# Reshaping a nanobody against a TonB C-terminal domain

The target was a TonB C-terminal domain-containing protein from Burkholderiales, and the binder was a 114-residue nanobody.

Target sequence: MPSAGPASTAPATDGSTAPAAAAPPARIDLPSASAAYLSNPPPPYPPLSRRLGEQGKVVVRVRIEADGTASAAEVRTSSGFERLDQAALQTVLRWKYVPGKRNGVPEAMWYLIPIQFVLE

Starting nanobody: QVQLQESGGGLVQAGGSLRLSCAASGSDFSGALMGWYRQAPGKQREFVAISFQGSEFYAGSVKGRFTISRDNAKNTVYLQMNSLEPEDTAVYYCNVETVDDDYWGQGTQVTVSA

The two are predicted to dock like this:
């Protein structure tokens, strides 16, 4: 029996019958770090930064995979203190996320996360 | 093409109030950080406040006096500045930050007289 089953994808006829499924613009749902069940703790305040009175805001750009894990992170906006920036980076890399979705299907996306270090 | 239109600056006496607004257009900003920085003469630009996904973040120097709010339907962010002090005198810049790009307004002057 020939293994060439139904090579029914006749090249010239197949592609021409599909109307361009000019789908509406894709529905994009952004990732999230804030759902309560994720239990994402804030970064620990570095002890030397607390002693020195260092405060600030870090914006981290993070790559969130379809499975809800972070695969990469980089500082987009520094707090002005590298120790705070590094604490934020290490923390967001350990967090769990609701992944971004395209038309309801999880896919990897970049996400911005502001982290603020404030002393009481 | 992204455009930011700031308004609401001016001259006010200490203890007074001003409300800044910044309308953004030209993109979908639903996942963006939108907020305000300021720069006083001879100083570096500093963070004031941002709004991100229903949360608000403030610099320590303005917390309790300034309130940021956001109208996502209008892509507009507001800064209500109360109990103004001469140290708040600066050019205030609207900032919109997306995962790909960073956008700045032209700045609006706020001057607080003693």
């Amino acid at each position: 029996m020939p293994s060439a089953g139904p090579a029914s994808t006749a090249p010239a006829t197949d592609g021409s019958t599909a109307p361009a499924a000019a789908a509406p613009p894709a529905r994009i749902d952004l990732p999230s770090a804030s759902a309560a069940y994720l239990s994402n703790p804030p970064p620990p305040y570095p002890p030397l930064s607390r002693r020195l009175g260092e405060q600030g805001k870090v914006v981290v750009r993070v790559r969130i995979e379809a499975d809800g894990t972070a695969s990469a992170a980089e500082v987009r906006t520094s707090s002005g203190f590298e120790r705070l920036d590094q604490a934020a980076l290490q923390t967001v890399l350990r967090w769990k996320y609701v992944p971004g979705k395209r038309n309801g299907v999880p896919e990897a996306m970049w996400y911005l996360i502001p982290i603020q270090f404030v002393l009481e | 093409q992204v455009q930011l239109q700031e308004s609401g600056g001016g001259l006010v006496q200490a203890g007074g109030s001003l409300r800044l607004s910044c309308a953004a257009s030209g993109s979908d900003f639903s996942g963006a950080l939108m907020g305000w920085y300021r720069q006083a003469p001879g100083k570096q630009r500093e963070f004031v406040a941002i709004s991100f996904q229903g949360s608000e973040f403030y610099a320590g120097s303005v917390k309790g006096r300034f309130t940021i709010s956001r109208d996502n339907a209008k892509n507009t962010v507001y800064l209500q500045m109360n109990s103004l002090e001469p140290e708040d005198t600066a050019v205030y810049y609207c900032n919109v930050e997306t995962v790909d790009d960073d956008y700045w307004g032209q700045g609006t002057q706020v001057t607080v007289s003693a």

Every structure and outcome here was computed, and none was measured in an experiment. Numbering runs sequentially along each chain, without an antibody numbering scheme.

The starting nanobody sat against the target's strands. In CDR3, E97 formed a salt bridge with target R76 and a hydrogen bond with T77, while V99 nestled against target W110, Y111 and L112. L33 in CDR1 covered target V59, L112 and P114. In CDR2, I50, F52 and F57 gathered around target P114, and framework residues Y37 and F47 met target K57.

## 1. F52Y

F52Y was probably a neutral change for binding. In CDR2, phenylalanine had rested against target Y111 and P114. Tyrosine kept P114, exchanged Y111 for L112 and hydrogen-bonded to the L112 backbone, while binder L33 lost touch with L112. The gains and losses may have cancelled, and the starting design stayed.

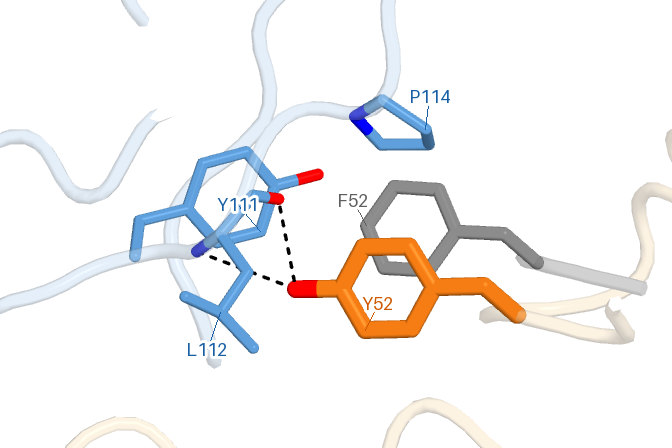
F52Y beside target Y111, L112 and P114, with the old side chain gray, the new one orange and target residues blue. In every panel, a dashed line is a polar contact in that particular model; the discussion ignores those that don't recur across predictions.

## 2. E97G+T98Q

Against the starting design, E97G+T98Q was predicted to give a far poorer binder. No reliable pose emerged. Glycine removed the CDR3 side chain that had engaged target R76, T77 and L112, whereas T98 had bonded to R76 through its backbone. Losing that side chain is a plausible cause, but neither mutation was tried alone.

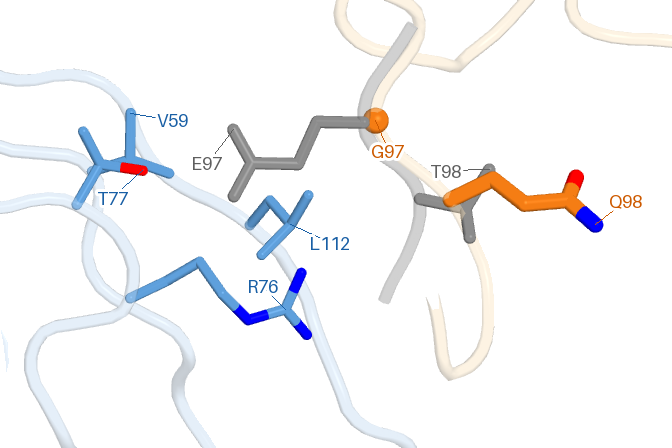
E97G+T98Q laid onto the earlier design's pose, near target V59, R76, T77 and L112.

## 3. S55R

S55R weakened the predicted interaction and left the nanobody's placement uncertain. This CDR2 serine had made no consistent contact with the target, so the contacts do not explain the loss. Extra positive charge may be unwelcome near a site already rich in lysine and arginine.

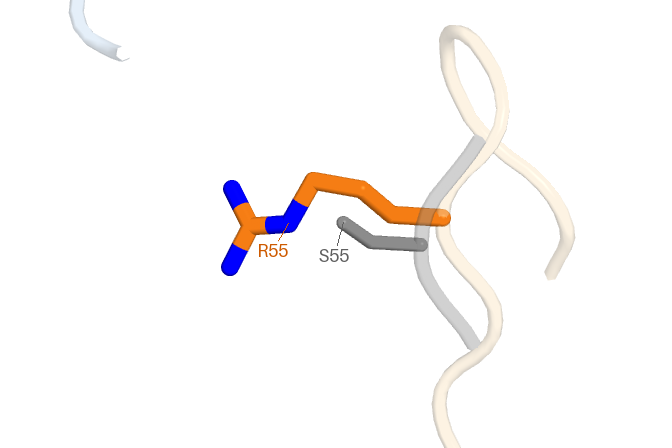
S55R, with no target residue close enough to be drawn.

## 4. S30Q+L33I

The binder was changed by S30Q+L33I, and predicted binding improved. Both positions lie in CDR1. Glutamine only grazed target L30, as serine had, and isoleucine covered the same target V59, L112 and P114 as leucine. Binder E97 lost its salt bridge to R76.

Isoleucine's branching might suit that hydrophobic patch, though the contacts show no clear cause. The pair was carried forward as the best design so far.

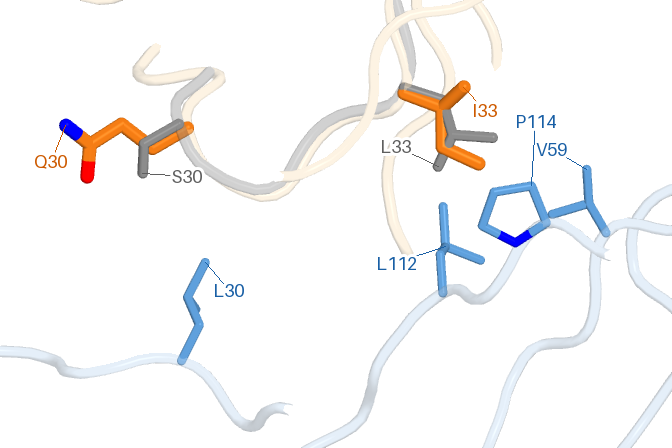
S30Q+L33I beside target L30, V59, L112 and P114.

## 5. Q30S+V99A

Following Q30S+V99A, the nanobody was expected to bind far less tightly, and it found no dependable pose. Valine had lain against target W110, Y111 and L112, with its backbone bonded to R61 and R76. Alanine offers much less hydrophobic surface, which may have loosened CDR3, although reversing the CDR1 mutation could also have contributed.

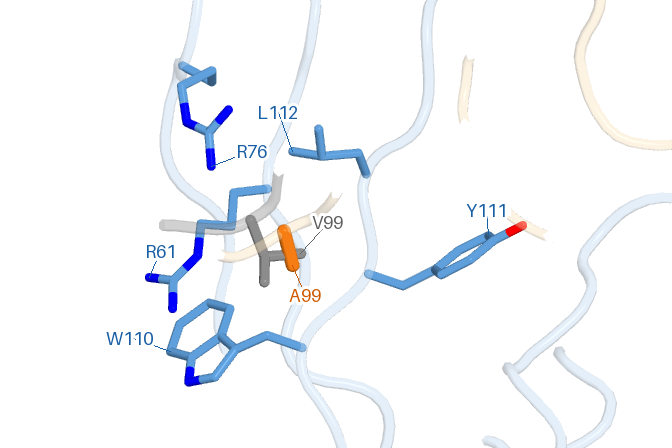
V99A near target R61, R76, W110, Y111 and L112.

## 6. T98D+D101E

T98D+D101E probably made a worse binder. In CDR3, position 98 kept its backbone hydrogen bond to target R76, but position 101 lost its own and merely brushed that arginine. Adding an acid near R76 produced no new salt bridge, a reminder that opposite charges also need suitable geometry.

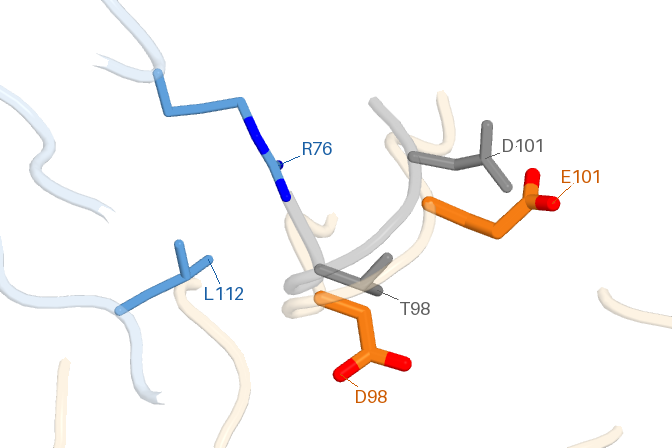
T98D+D101E near target R76 and L112.

## 7. V99T+D102R

Compared with the best design so far, V99T+D102R was predicted to bind more weakly. Threonine preserved the backbone bonds to target R61 and R76 and the contact with W110 and Y111, but lost L112. Position 102 stayed at the fringe, now near both target R76 and T77. A hydroxyl in a hydrophobic spot could be costly, as could one arginine approaching another.

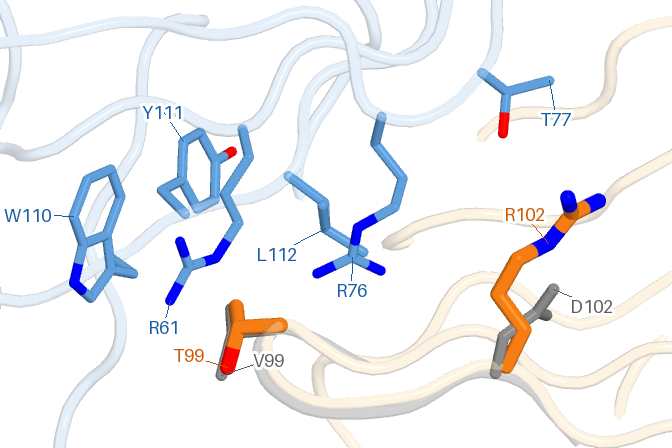
V99T+D102R near target R61, R76, W110 and L112, with the old binder laid onto the new pose.

## 8. F57Q+D100Q

F57Q+D100Q sharply weakened the modelled interaction. The CDR2 phenylalanine had leaned on target P114 and Q116. Glutamine kept Q116 but replaced the packing against P114 with a hydrogen bond to its backbone. Position 100 remained peripheral, and binder E97 gained a salt bridge to target K57. Aromatic rings pair well with proline, so the new polar contacts may have been poor compensation.

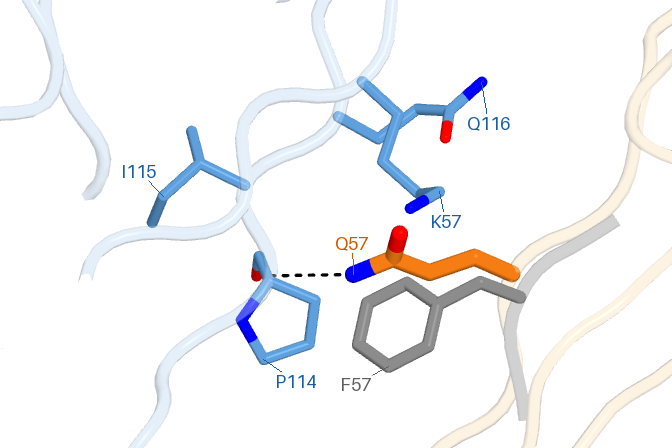
F57Q near target K57, P114, I115 and Q116.

## 9. E97W+D102E

With E97W+D102E came a large drop in predicted binding. The complex could not be modelled with confidence. Glutamate 97 had hydrogen-bonded to target T77 and touched L112, while D102 had only skimmed R76. Tryptophan's bulk may not fit beside T77, though the accompanying mutation prevents a firm verdict.

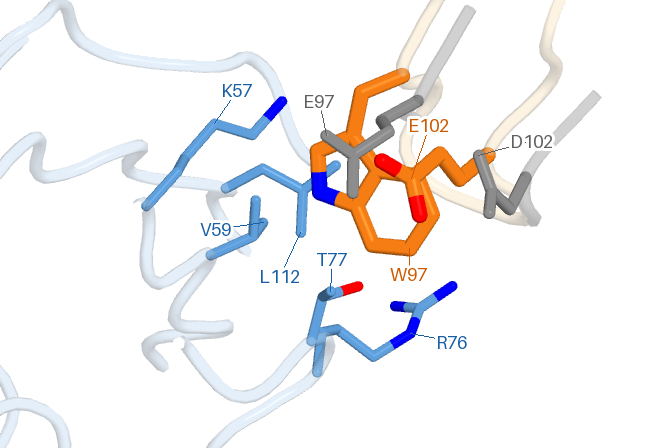
E97W+D102E near target K57, V59, R76, T77 and L112.

## 10. E97Q

Following E97Q, the nanobody was expected to bind more tightly. Glutamine retained the hydrogen bond to target T77 and gave up contact with L112, while binder D100 gained a salt bridge to target R61.

Glutamate had no salt bridge in the preceding best design, so a neutral amide may have supplied the useful bond without the cost of sheltering an unpaired charge. E97Q was kept.

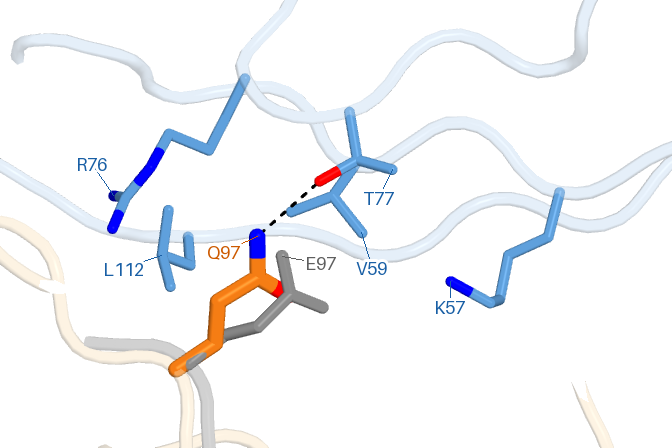
E97Q near target K57, V59, R76, T77 and L112.

## 11. F57H

F57H probably gave a much worse binder. Where phenylalanine had sat firmly against target P114 and Q116, histidine made only glancing contact. This single mutation suggests that aromaticity alone is insufficient, and that the position needs a larger, more hydrophobic ring. That reading also fits the glutamine variant.

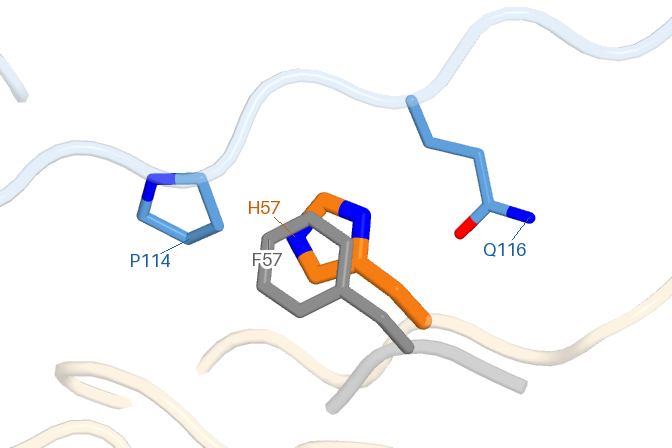
F57H beside target P114 and Q116.

## 12. S27N

Against the best design so far, S27N was predicted to leave binding about the same. Neither serine nor asparagine at this CDR1 position had lasting contact with the target, so the swap presumably had little to disturb. Serine stayed.

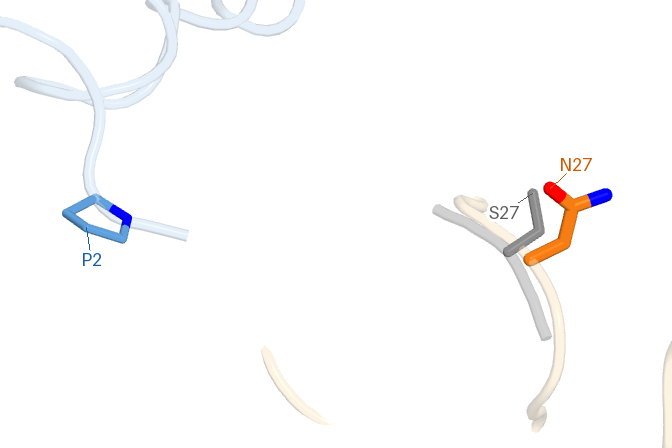
S27N with target P2.

## 13. V99D

V99D greatly weakened the predicted interaction, leaving no trustworthy pose. Valine had been tucked against target W110 and Y111, with its backbone bonded to R61 and R76. Those arginines might seem to invite an acid, but the side chain faced aromatic surface, where stripping water from a carboxylate would probably be expensive.

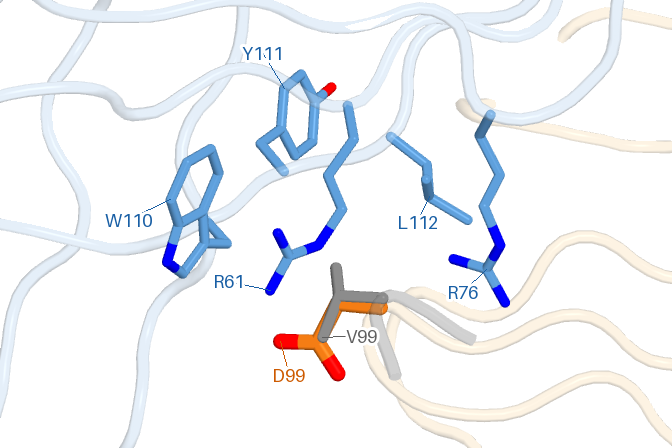
V99D laid onto the earlier design's pose, near target R61, R76, W110, Y111 and L112.

## 14. I50V+D100E

The binder was changed by I50V+D100E, and computed binding strengthened. The smaller valine in CDR2 kept target K57 but no longer reached P114. In CDR3, position 100 lost its salt bridge to target R61, while D102 gained one to R76. Binder F57 also lost contact with Q116, and D101 lost its backbone bond to R76.

The new salt bridge may have helped, but these mostly lost contacts do not readily explain the gain. Both mutations were carried forward.

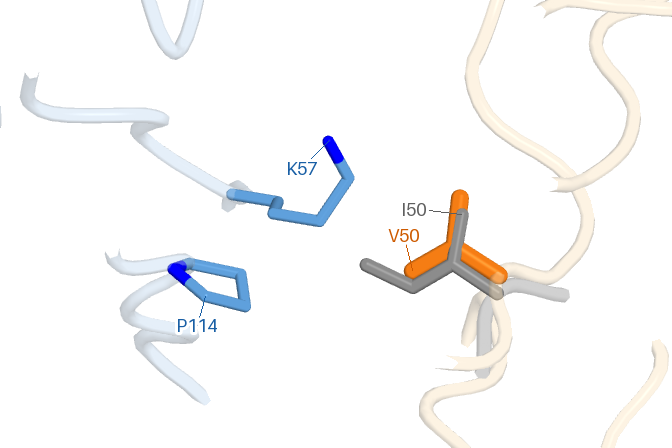
I50V beside target K57 and P114.

## 15. Q97L+V99G

Following Q97L+V99G, far weaker binding was expected, and no convincing pose was found. Leucine could not reproduce glutamine's side-chain hydrogen bond to target T77. Glycine removed the surface that met target W110 and Y111 and probably made CDR3 more flexible. Either mutation could have been responsible.

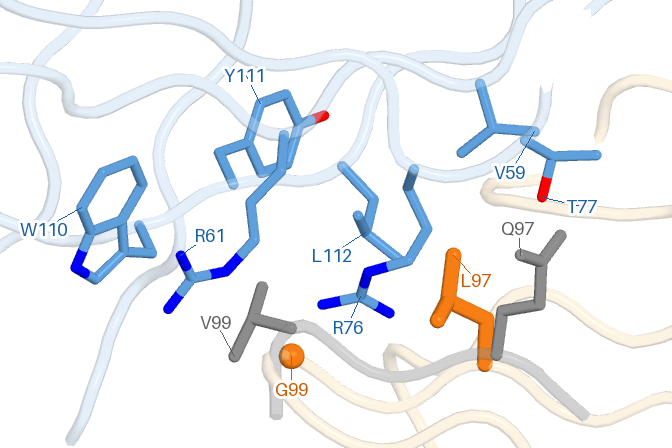
Q97L+V99G laid onto the earlier design's pose, near target R61, R76, T77, W110 and Y111.

## 16. I33V+D101S

I33V+D101S was probably neutral for binding. The shorter valine lost target V59 but held L112 and P114, and position 101 still only skirted R76. Binder F52 and V99 both picked up contact with L112, perhaps offsetting the loss. The pair was not adopted.

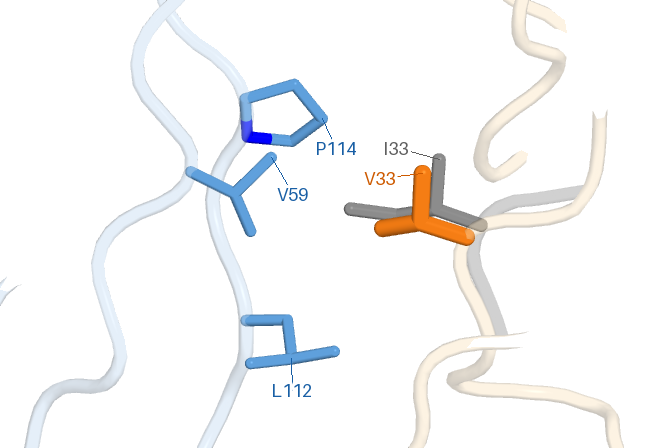
I33V beside target V59, L112 and P114.

## 17. F52Q+Q53S

Against the best design so far, F52Q+Q53S was predicted to give a better binder. Glutamine 52 gave up target Y111, kept P114 and hydrogen-bonded to the L112 backbone. Serine 53 lost the hydrogen bond and close contact with Y111, while binder V99 gained contact with L112.

Satisfying an exposed strand backbone may have helped. However, tyrosine had also bonded there without a predicted gain, so a smaller CDR2 surface may matter too. Both mutations were kept.

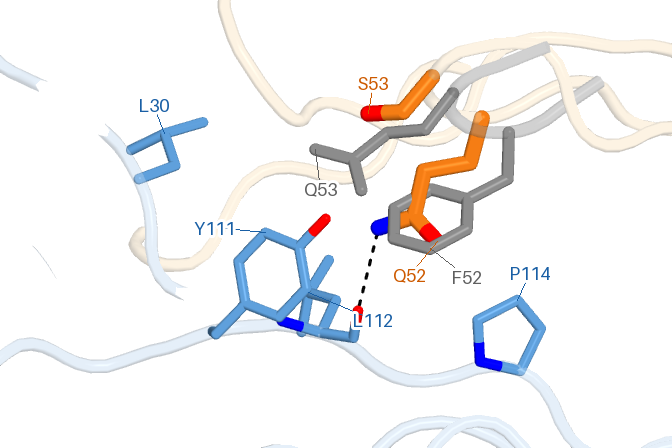
F52Q+Q53S near target L30, Y111, L112 and P114.

## 18. Q30S+Q52F

Q30S+Q52F weakened the predicted interaction. By now Q30 lay against target L30, which serine could hardly reach. Phenylalanine touched target Y111, L112 and P114 but lacked the backbone hydrogen bond. Binder V99 lost L112, and D102 lost its salt bridge to R76. The result supported the two glutamines together, without separating their contributions.

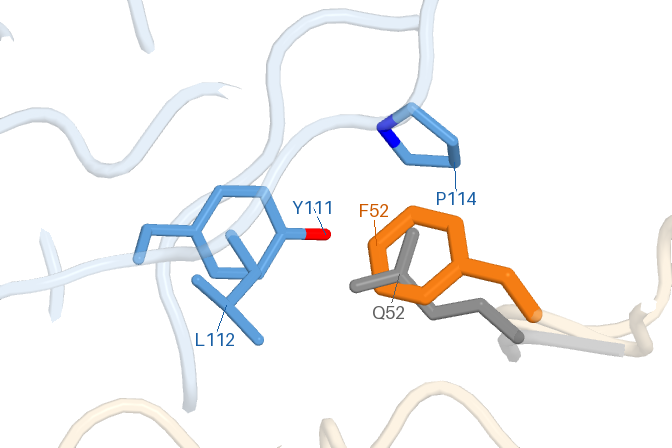
Q52F beside target Y111, L112 and P114.

## 19. I33T+V99P

I33T+V99P had no net effect on predicted binding, but the nanobody adopted a different pose. Threonine kept only target L112, losing V59 and P114. Proline left valine's backbone partners, R61 and R76, instead touching target M109 and forming backbone hydrogen bonds with R63 and W110. This alternative arrangement says little about what the original pose tolerates, and it was not kept.

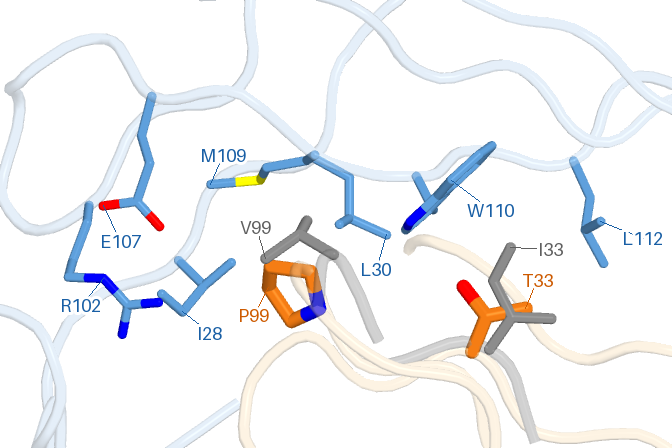
I33T+V99P near target L30, M109, W110 and L112, with the old binder laid onto the new pose.

## What this target wants

The best design overall came from variant 17 and carried S30Q+L33I+I50V+F52Q+Q53S+E97Q+D100E. It was predicted to bind far better than the starting nanobody, with a confidently modelled interface.

Final nanobody: QVQLQESGGGLVQAGGSLRLSCAASGSDFQGAIMGWYRQAPGKQREFVAVSQSGSEFYAGSVKGRFTISRDNAKNTVYLQMNSLEPEDTAVYYCNVQTVEDDYWGQGTQVTVSA

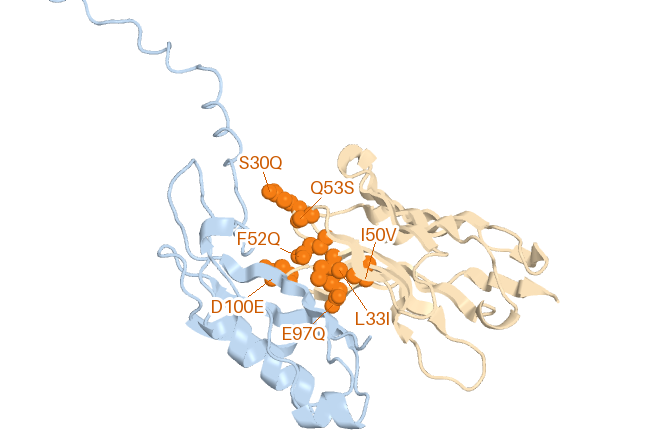
The final complex, with the target pale blue, the binder pale orange and side chains that differ from the start as orange spheres.

The predictions favor hydrophobic side chains over the target's nonpolar strand surface. In this pose, that means valine at binder position 99 against W110, Y111 and L112, and phenylalanine at 57 against P114. Position 33 suits a branched aliphatic residue, with isoleucine covering target V59, L112 and P114.

Around that core, they favor neutral hydrogen-bonding side chains. Glutamine at 97, bonded to target T77, has the most direct support. Q52 against the target's L112 backbone, Q30 against target L30, and the smaller V50 and S53 all arrived in paired mutations, so their individual value is less certain.

The remaining contacts worth preserving are binder Y37 and F47 against target K57, the Y58 backbone against Q116, and the backbone of T98 and V99 against the target's arginines. An acid at 102 can pair with target R76.

The predictions argue against aspartate at 99, histidine at 57 and arginine at 55. Paired variants also warn against shrinking position 99, putting glutamine at 57, or placing glycine, leucine or tryptophan at 97. Although the site is positively charged, adding acids was no dependable route to better predicted binding.